The surface this binder covered was a small polar patch on a peptidoglycan-binding protein from Polaribacter, made up of a helix, its neighbouring loops and the start of another helix.

Target sequence: MRMKAKYQEVLNLGEQLAIQNGDVKEENGVLHVTGTAKNQYEKNLLWDKIKEIGGENPSDIMANIDVEDTSVFAIHTVKSGDTLGKIAKQYYGKSNKYNAIFEANKSILKSADIILVGQELVIPNL

The starting design, a 77-residue minibinder: GLEVLKGMTKYERDEYLIALIMVDYFTMSPAERRAFRAENQEFVRKAEAGELPGADPDAVDMVDIMLDYAEEYEAAQ

Computed backbone of the complex, before any changes:
């Protein structure tokens, strides 16, 4: 259980993200983690946490995380102070990709300027 | 405000103004372009950190979008 303790924050994050079909076991000093993330962004969050703890190429953890829905990059719930530009910066690193988010959400967005706290926006793959 | 901007949404206005700025940006030397980007990057950083009380949030958003276009230009050089 030594590696399970070392990577506890990864396991906690997986629970927070509600990873499907999650399995965790430790064999010969290596933590084996499998499961399915909802989208690519959540898979990326798990790997970012793994690398934060174990370095760029950790040898004491083996993660095999599939993605359930590859048609979207993420789902984002609008919070106070958000604009589509800021949301695009968060997910793509580029504020000028705001229109991609608008186009993916035209069913609930009247214009790119107007988003409401609590709306759930699809963040499309680029 | 400028007469051409009347009736535009915020993002439409931003794209129009950015296009004008980028015309000037394309005429700058590489050193001038780097200085221009650095100055505007610092403006955005300070504004987002709360270090510029009175900064117009819409102006900060516009500059942030502009910087992405500038970076795309540099990547293509």
């Amino acid at each position: 259980m030594r590696m399970k303790a070392k990577y506890q924050e990864v396991l906690n994050l997986g629970e927070q993200l509600a990873i499907q079909n999650g399995d965790v076991k430790e064999e010969n000093g290596v933590l084996h983690v499998t499961g399915t993330a909802k989208n690519q962004y959540e898979k990326n969050l798990l790997w970012d946490k793994i690398k934060e703890i174990g370095g760029e190429n950790p040898s004491d953890i083996m993660a095999n995380i599939d993605v359930e829905d590859t048609s979207v990059f993420a789902i984002h719930t609008v919070k106070s102070g958000d604009t589509l530009g800021k949301i695009a910066k968060q997910y793509y690193g580029k504020s000028n990709k705001y229109n991609a988010i608008f186009e993916a959400n035209k069913s609930i967005l009247k214009s790119a300027d107007i988003i409401l706290v609590g709306q759930e926006l699809v963040i499309p793959n680029l | 405000g400028l007469e051409v901007l009347k009736g535009m949404t915020k993002y439409e206005r931003d794209e129009y103004l950015i296009a004008l700025i980028m015309v000037d940006y394309f005429t700058m030397s590489p050193a001038e372009r780097r200085a221009f980007r650095a100055e505007n990057q610092e403006f955005v950083r300070k504004a987002e950190a709360g270090e510029l009380p009175g900064a117009d949030p819409d102006a900060v958003d516009m500059v942030d979008i502009m910087l992405d276009y500038a970076e795309e230009y540099e990547a293509a050089q």

On the target, the patch ran from Thr83 to Tyr98, with lysines at 86, 89, 94 and 97, and took in Ala112 and Asp113 alongside. All the structures and changes in binding that follow were computed, and none was measured. Each step was compared with the working design, the best one up to that point.

## Step 1: Glu12

We began in the binder's first helix with E12Q, which was predicted to be helpful. Neither the glutamate nor the glutamine held a lasting contact with the target, so the contacts did not explain the gain. Gln12 went into the working design.

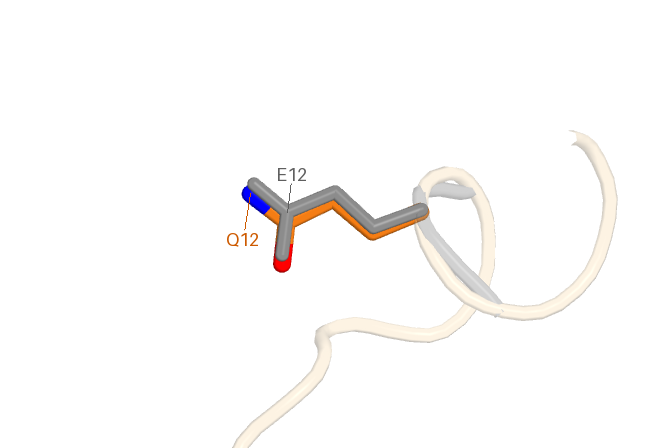
E12Q is shown with no target residue near enough to draw; in the close-ups, old side chains are gray, new ones orange and target residues blue. Here and below, any dashes link polar atoms that lie close in one sampled model; the description keeps to bonds found in a majority of the models.

## Step 2: Tyr11 and Glu72

The pair Y11F/E72K was predicted to be very harmful, and the variant could not be placed reliably on the target. Tyr11 had hydrogen-bonded to the backbone of target Leu84 and Gly85 while resting against Tyr98, Ala112 and Asp113. Glu72 had formed salt bridges with target Lys94 and Lys97 and a hydrogen bond with Asn96. Phenylalanine lacks the hydroxyl, and lysine would face like charges. Either could have done the damage, and both were dropped.

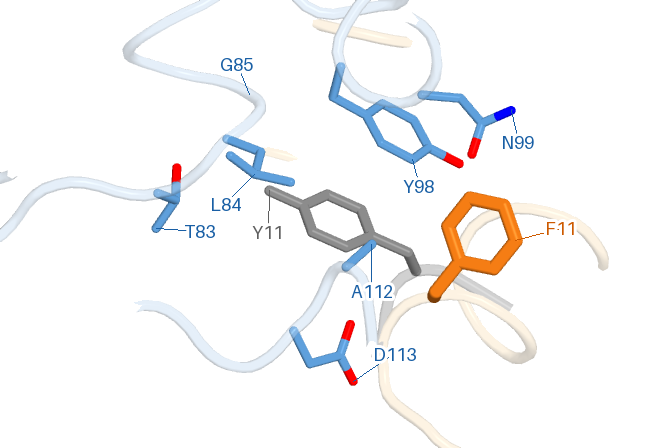
Y11F, laid onto the earlier design's pose, is shown near target Leu84, Gly85, Tyr98, Ala112 and Asp113.

## Step 3: Asp64

D64H, in the third helix, came out as harmful to predicted binding. Aspartate had lain against target Lys89, paired with its charge and hydrogen-bonded to Ser95. Histidine only grazed Ser95, and binder Glu48 lost its own salt bridge to Lys89. The two acids probably held that lysine together, so Asp64 stayed.

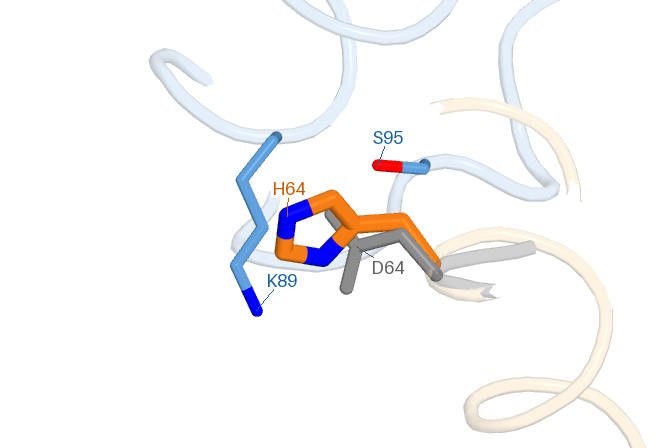
D64H is shown with target Lys89 and Ser95.

## Step 4: Glu72

With E72L, the prediction was a very harmful change, leaving no dependable binding pose. Leucine can neither pair with target Lys94 and Lys97 nor hydrogen-bond to Asn96, and this polar spot apparently offered a hydrophobic side chain little in return. We kept the glutamate.

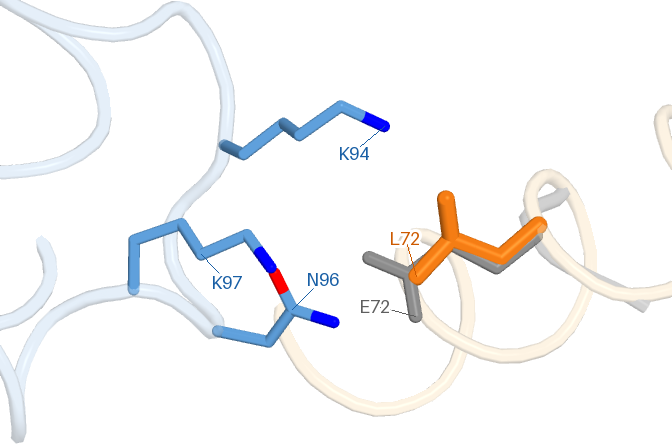
E72L, laid onto the earlier design's pose, is shown with target Lys94, Asn96 and Lys97.

## Step 5: Asp68

D68H was predicted to be severely harmful, and the modelled placement became uncertain. Asp68 had nestled against target Lys94 and Asn96, hydrogen-bonding to the backbone of Ser95 and Asn96. A short carboxylate is well suited to accepting bonds from a loop's backbone amides, something a bulkier ring presumably could not reproduce. The substitution was set aside.

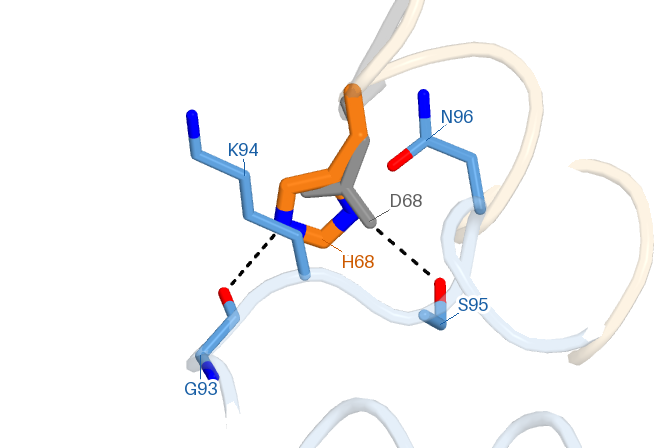
D68H is shown beside the target loop from Gly93 to Asn96.

## Step 6: Glu72

E72Q, too, was predicted to be very harmful, with no trustworthy pose. Glutamine has nearly the shape of glutamate and can still hydrogen-bond, but it cannot form salt bridges with target Lys94 and Lys97. Taken with the leucine result, this suggested that the negative charge itself mattered. Glu72 remained.

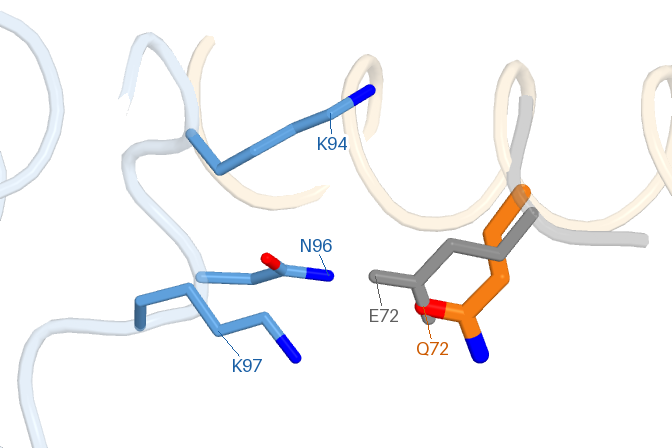
E72Q is shown with target Lys94, Asn96 and Lys97.

## Step 7: Asp14

Back in the first helix, D14I was predicted to be helpful. Neither side chain engaged the target consistently. An effect on the binder's own structure was possible, but the contacts offered no explanation. Ile14 joined Gln12 in the working design.

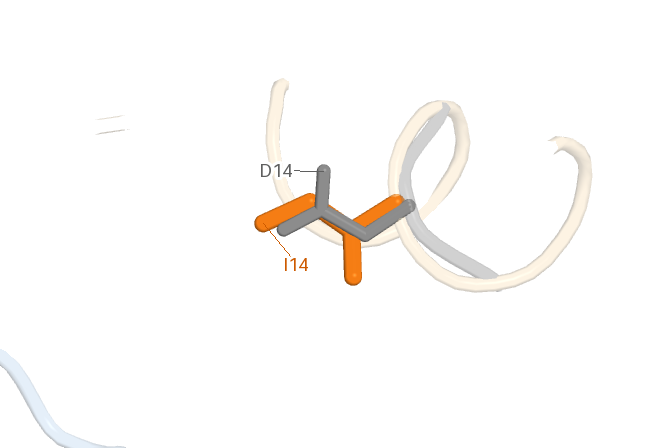
D14I is shown with no target residue close enough to draw.

## Step 8: Glu15 and Tyr69

For E15K/Y69A, the predicted effect was very harmful, and no reliable complex emerged. Glu15 had leaned on target Tyr98 and hydrogen-bonded to it, while Tyr69 had covered target Asn96. One substitution reversed a charge and the other removed a ring. We could not divide the blame between them, and neither was kept.

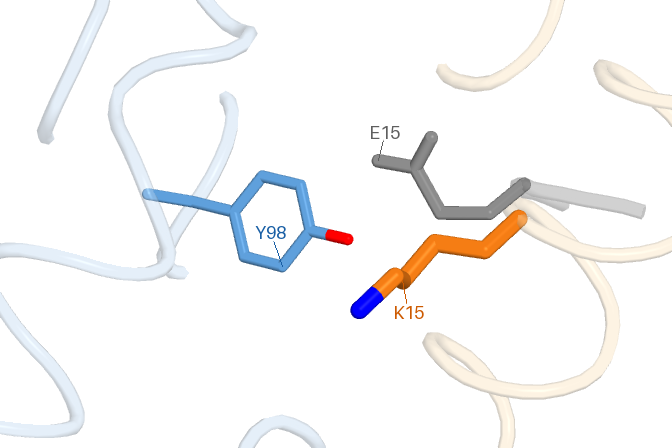
E15K is shown with target Tyr98.

## Step 9: Tyr11

Y11D was predicted to be highly harmful, leaving the binder without a well-defined pose. Aspartate is probably too short to reach the backbone of target Leu84 and Gly85, and it has no ring to lay against Tyr98 and Ala112. It would also bring negative charge close to target Asp113. The tyrosine stayed.

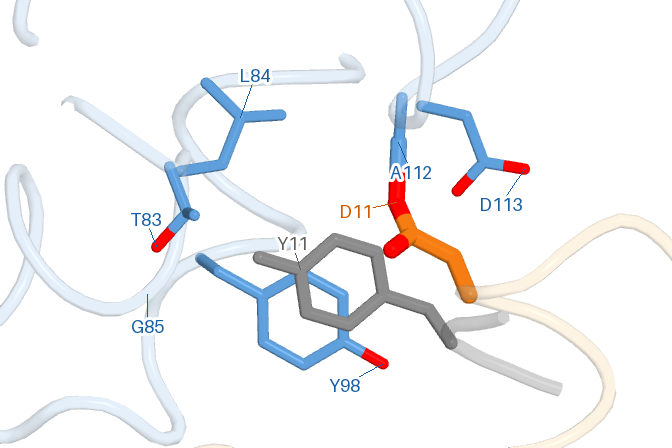
Y11D is shown near target Leu84, Gly85, Tyr98, Ala112 and Asp113.

## Step 10: Asp68

The modelling rated D68F as very harmful. Phenylalanine actually touched more of the target, spreading over Lys89 and the loop from Gly93 to Asn96. But the hydrogen bonds to the Ser95 and Asn96 backbone disappeared, and binder Glu15 no longer rested on target Tyr98. Broader contact seemed a poor exchange for those polar bonds, so Asp68 was retained.

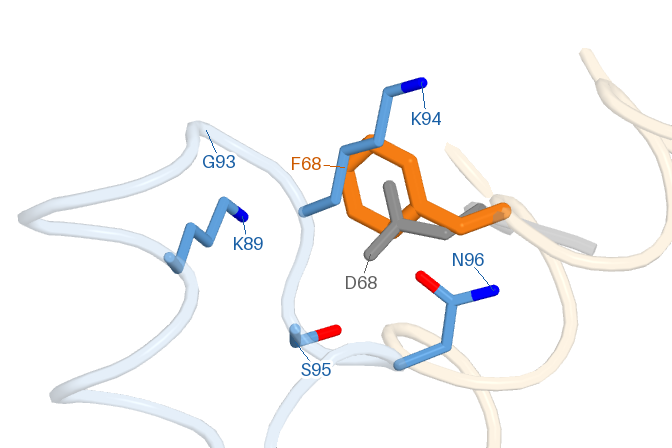
D68F is shown with target Lys89 and Gly93 through Asn96.

## Step 11: Asp61 and Glu74

Together, the substitutions D61E/E74D were predicted to be helpful. Asp61 had only brushed target Thr83 and Lys86. Glutamate, one carbon longer, settled against Thr83 and hydrogen-bonded both to it and to the Gly85 backbone. Binder Glu72 also picked up again the salt bridge to target Lys94 seen at the start. Position 74 had no persistent contact either way. The added reach at 61 was a plausible explanation, though neither substitution was tested alone. Both entered the working design.

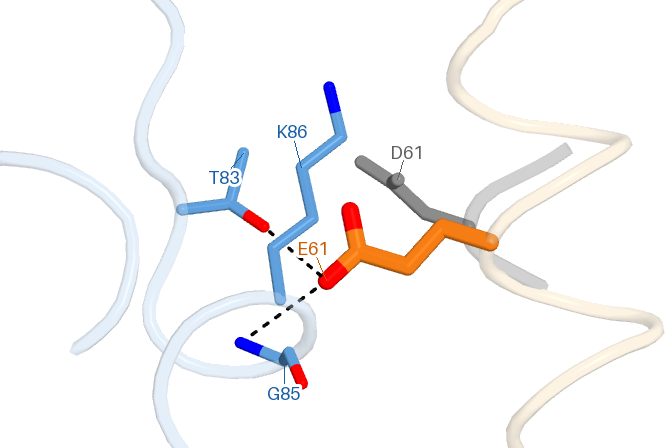
D61E is shown with target Thr83, Gly85 and Lys86.

## Step 12: Asp68

D68T was predicted to be harmful, though less so than the two rings had been. Threonine still sat against target Lys94 and Asn96 but made neither backbone hydrogen bond, and binder Glu72 lost both its salt bridges. A small side chain was apparently not enough, and the aspartate may also have steadied the loop for Glu72. The working design was unchanged.

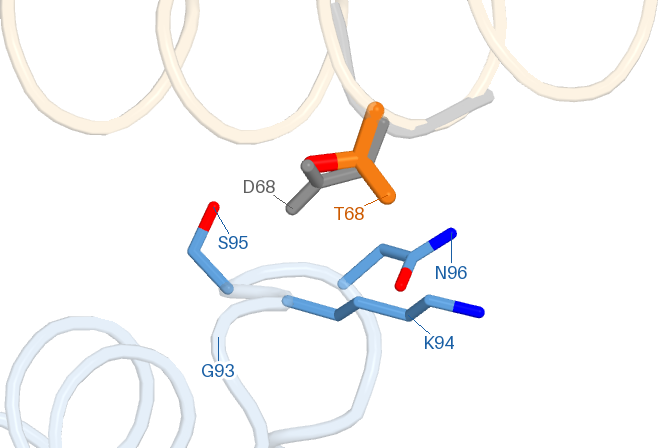
D68T is shown beside target Gly93, Lys94, Ser95 and Asn96.

## Step 13: Asp58

D58N was predicted to be harmless, with no clear benefit either. Position 58 had no regular partner on the target before or after, which may be why its charge was dispensable. We carried on with aspartate.

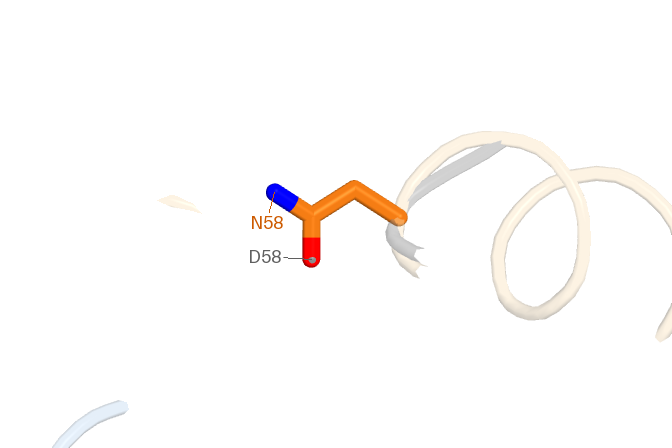
D58N is shown with no target residue in drawing range.

## Step 14: Glu61

A very harmful effect was predicted for E61Y. Tyrosine kept the hydrogen bonds to target Thr83 and the Gly85 backbone, and even added packing against Gly85. Elsewhere, however, binder Glu48 lost its salt bridge to target Lys89. The ring's bulk or the missing charge may have disturbed the fit, although the local contacts hardly accounted for so large a loss. Glu61 stayed.

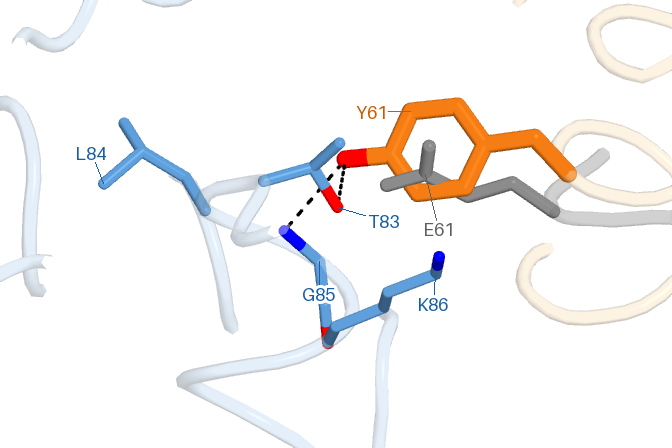
E61Y is shown with target Thr83, Leu84, Gly85 and Lys86.

## Step 15: Phe43

In the second helix, F43Y came out as harmless, leaving predicted binding about the same. Neither ring stayed in touch with the target, so the added hydroxyl had no evident partner there. It was not adopted.

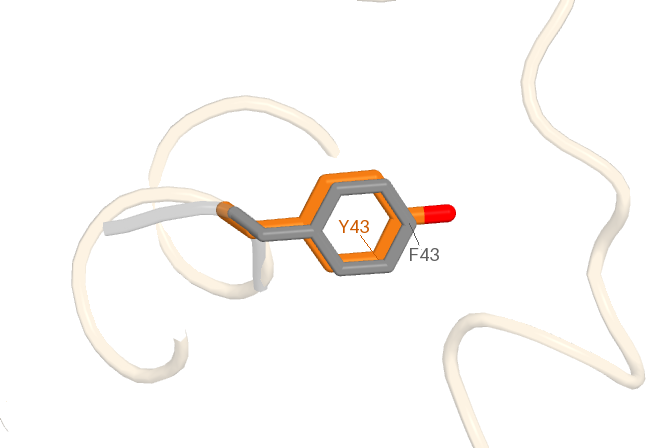
F43Y is shown with no target residue nearby to draw.

## Step 16: Glu61 and Asp64

E61D/D64K was predicted to be very harmful, and no convincing pose was found. Shortening residue 61 probably gave up its bonds to target Thr83 and Gly85, while lysine at 64 would confront target Lys89. Earlier working designs had tolerated Asp61, which made the charge reversal the likelier cause, but it was not isolated. Both were discarded.

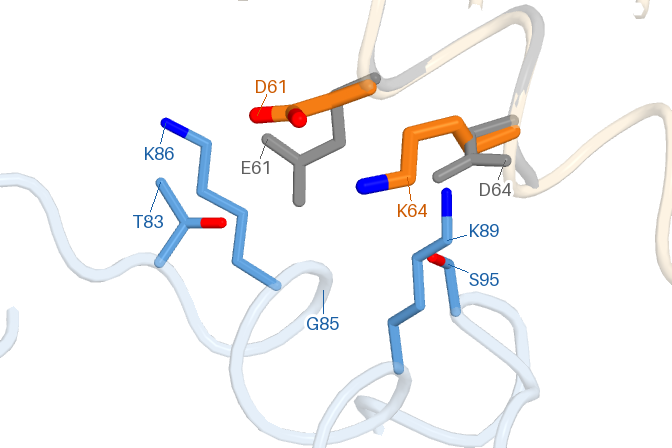
E61D/D64K, laid onto the earlier design's pose, is shown with target Thr83, Gly85, Lys86, Lys89 and Ser95.

## What this target wants

The best design was the one from step 11, carrying E12Q/D14I/D61E/E74D. It was predicted to bind far better than the start, with a confidently modelled interface.

Final sequence: GLEVLKGMTKYQRIEYLIALIMVDYFTMSPAERRAFRAENQEFVRKAEAGELPGADPDAVEMVDIMLDYAEEYDAAQ

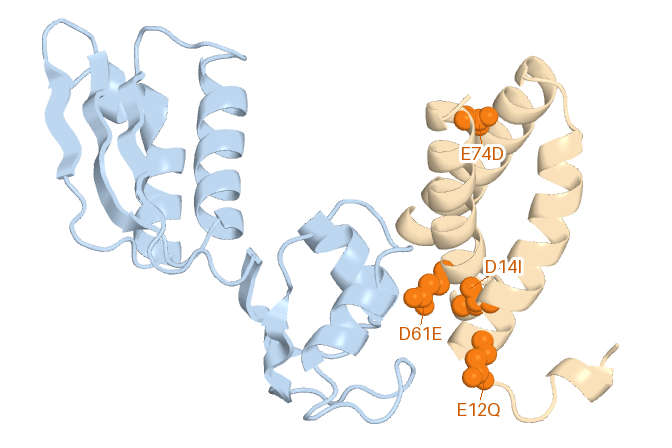
The final complex is shown with the target in pale blue, the binder in pale orange and the side chains that differ from the start as orange spheres.

Above all, the predictions favored a row of acids along the binder's third helix. Glu61 reached target Thr83 and Gly85, Asp64 shared Lys89 with binder Glu48, Asp68 gripped the Ser95 and Asn96 backbone, and Glu72 paired with Lys94 and Lys97. In the first helix they favored Tyr11, whose ring and hydroxyl both met the target. Binder Lys10, Glu15, Ile65 and Tyr69 completed the interface, though none was changed on its own. Some gains also came from positions 12 and 14, for reasons the contacts did not reveal.

The things to avoid, by these predictions, were neutralizing or reversing that row of acids, replacing them with rings even when contact grew, and exchanging Tyr11 for a short acid.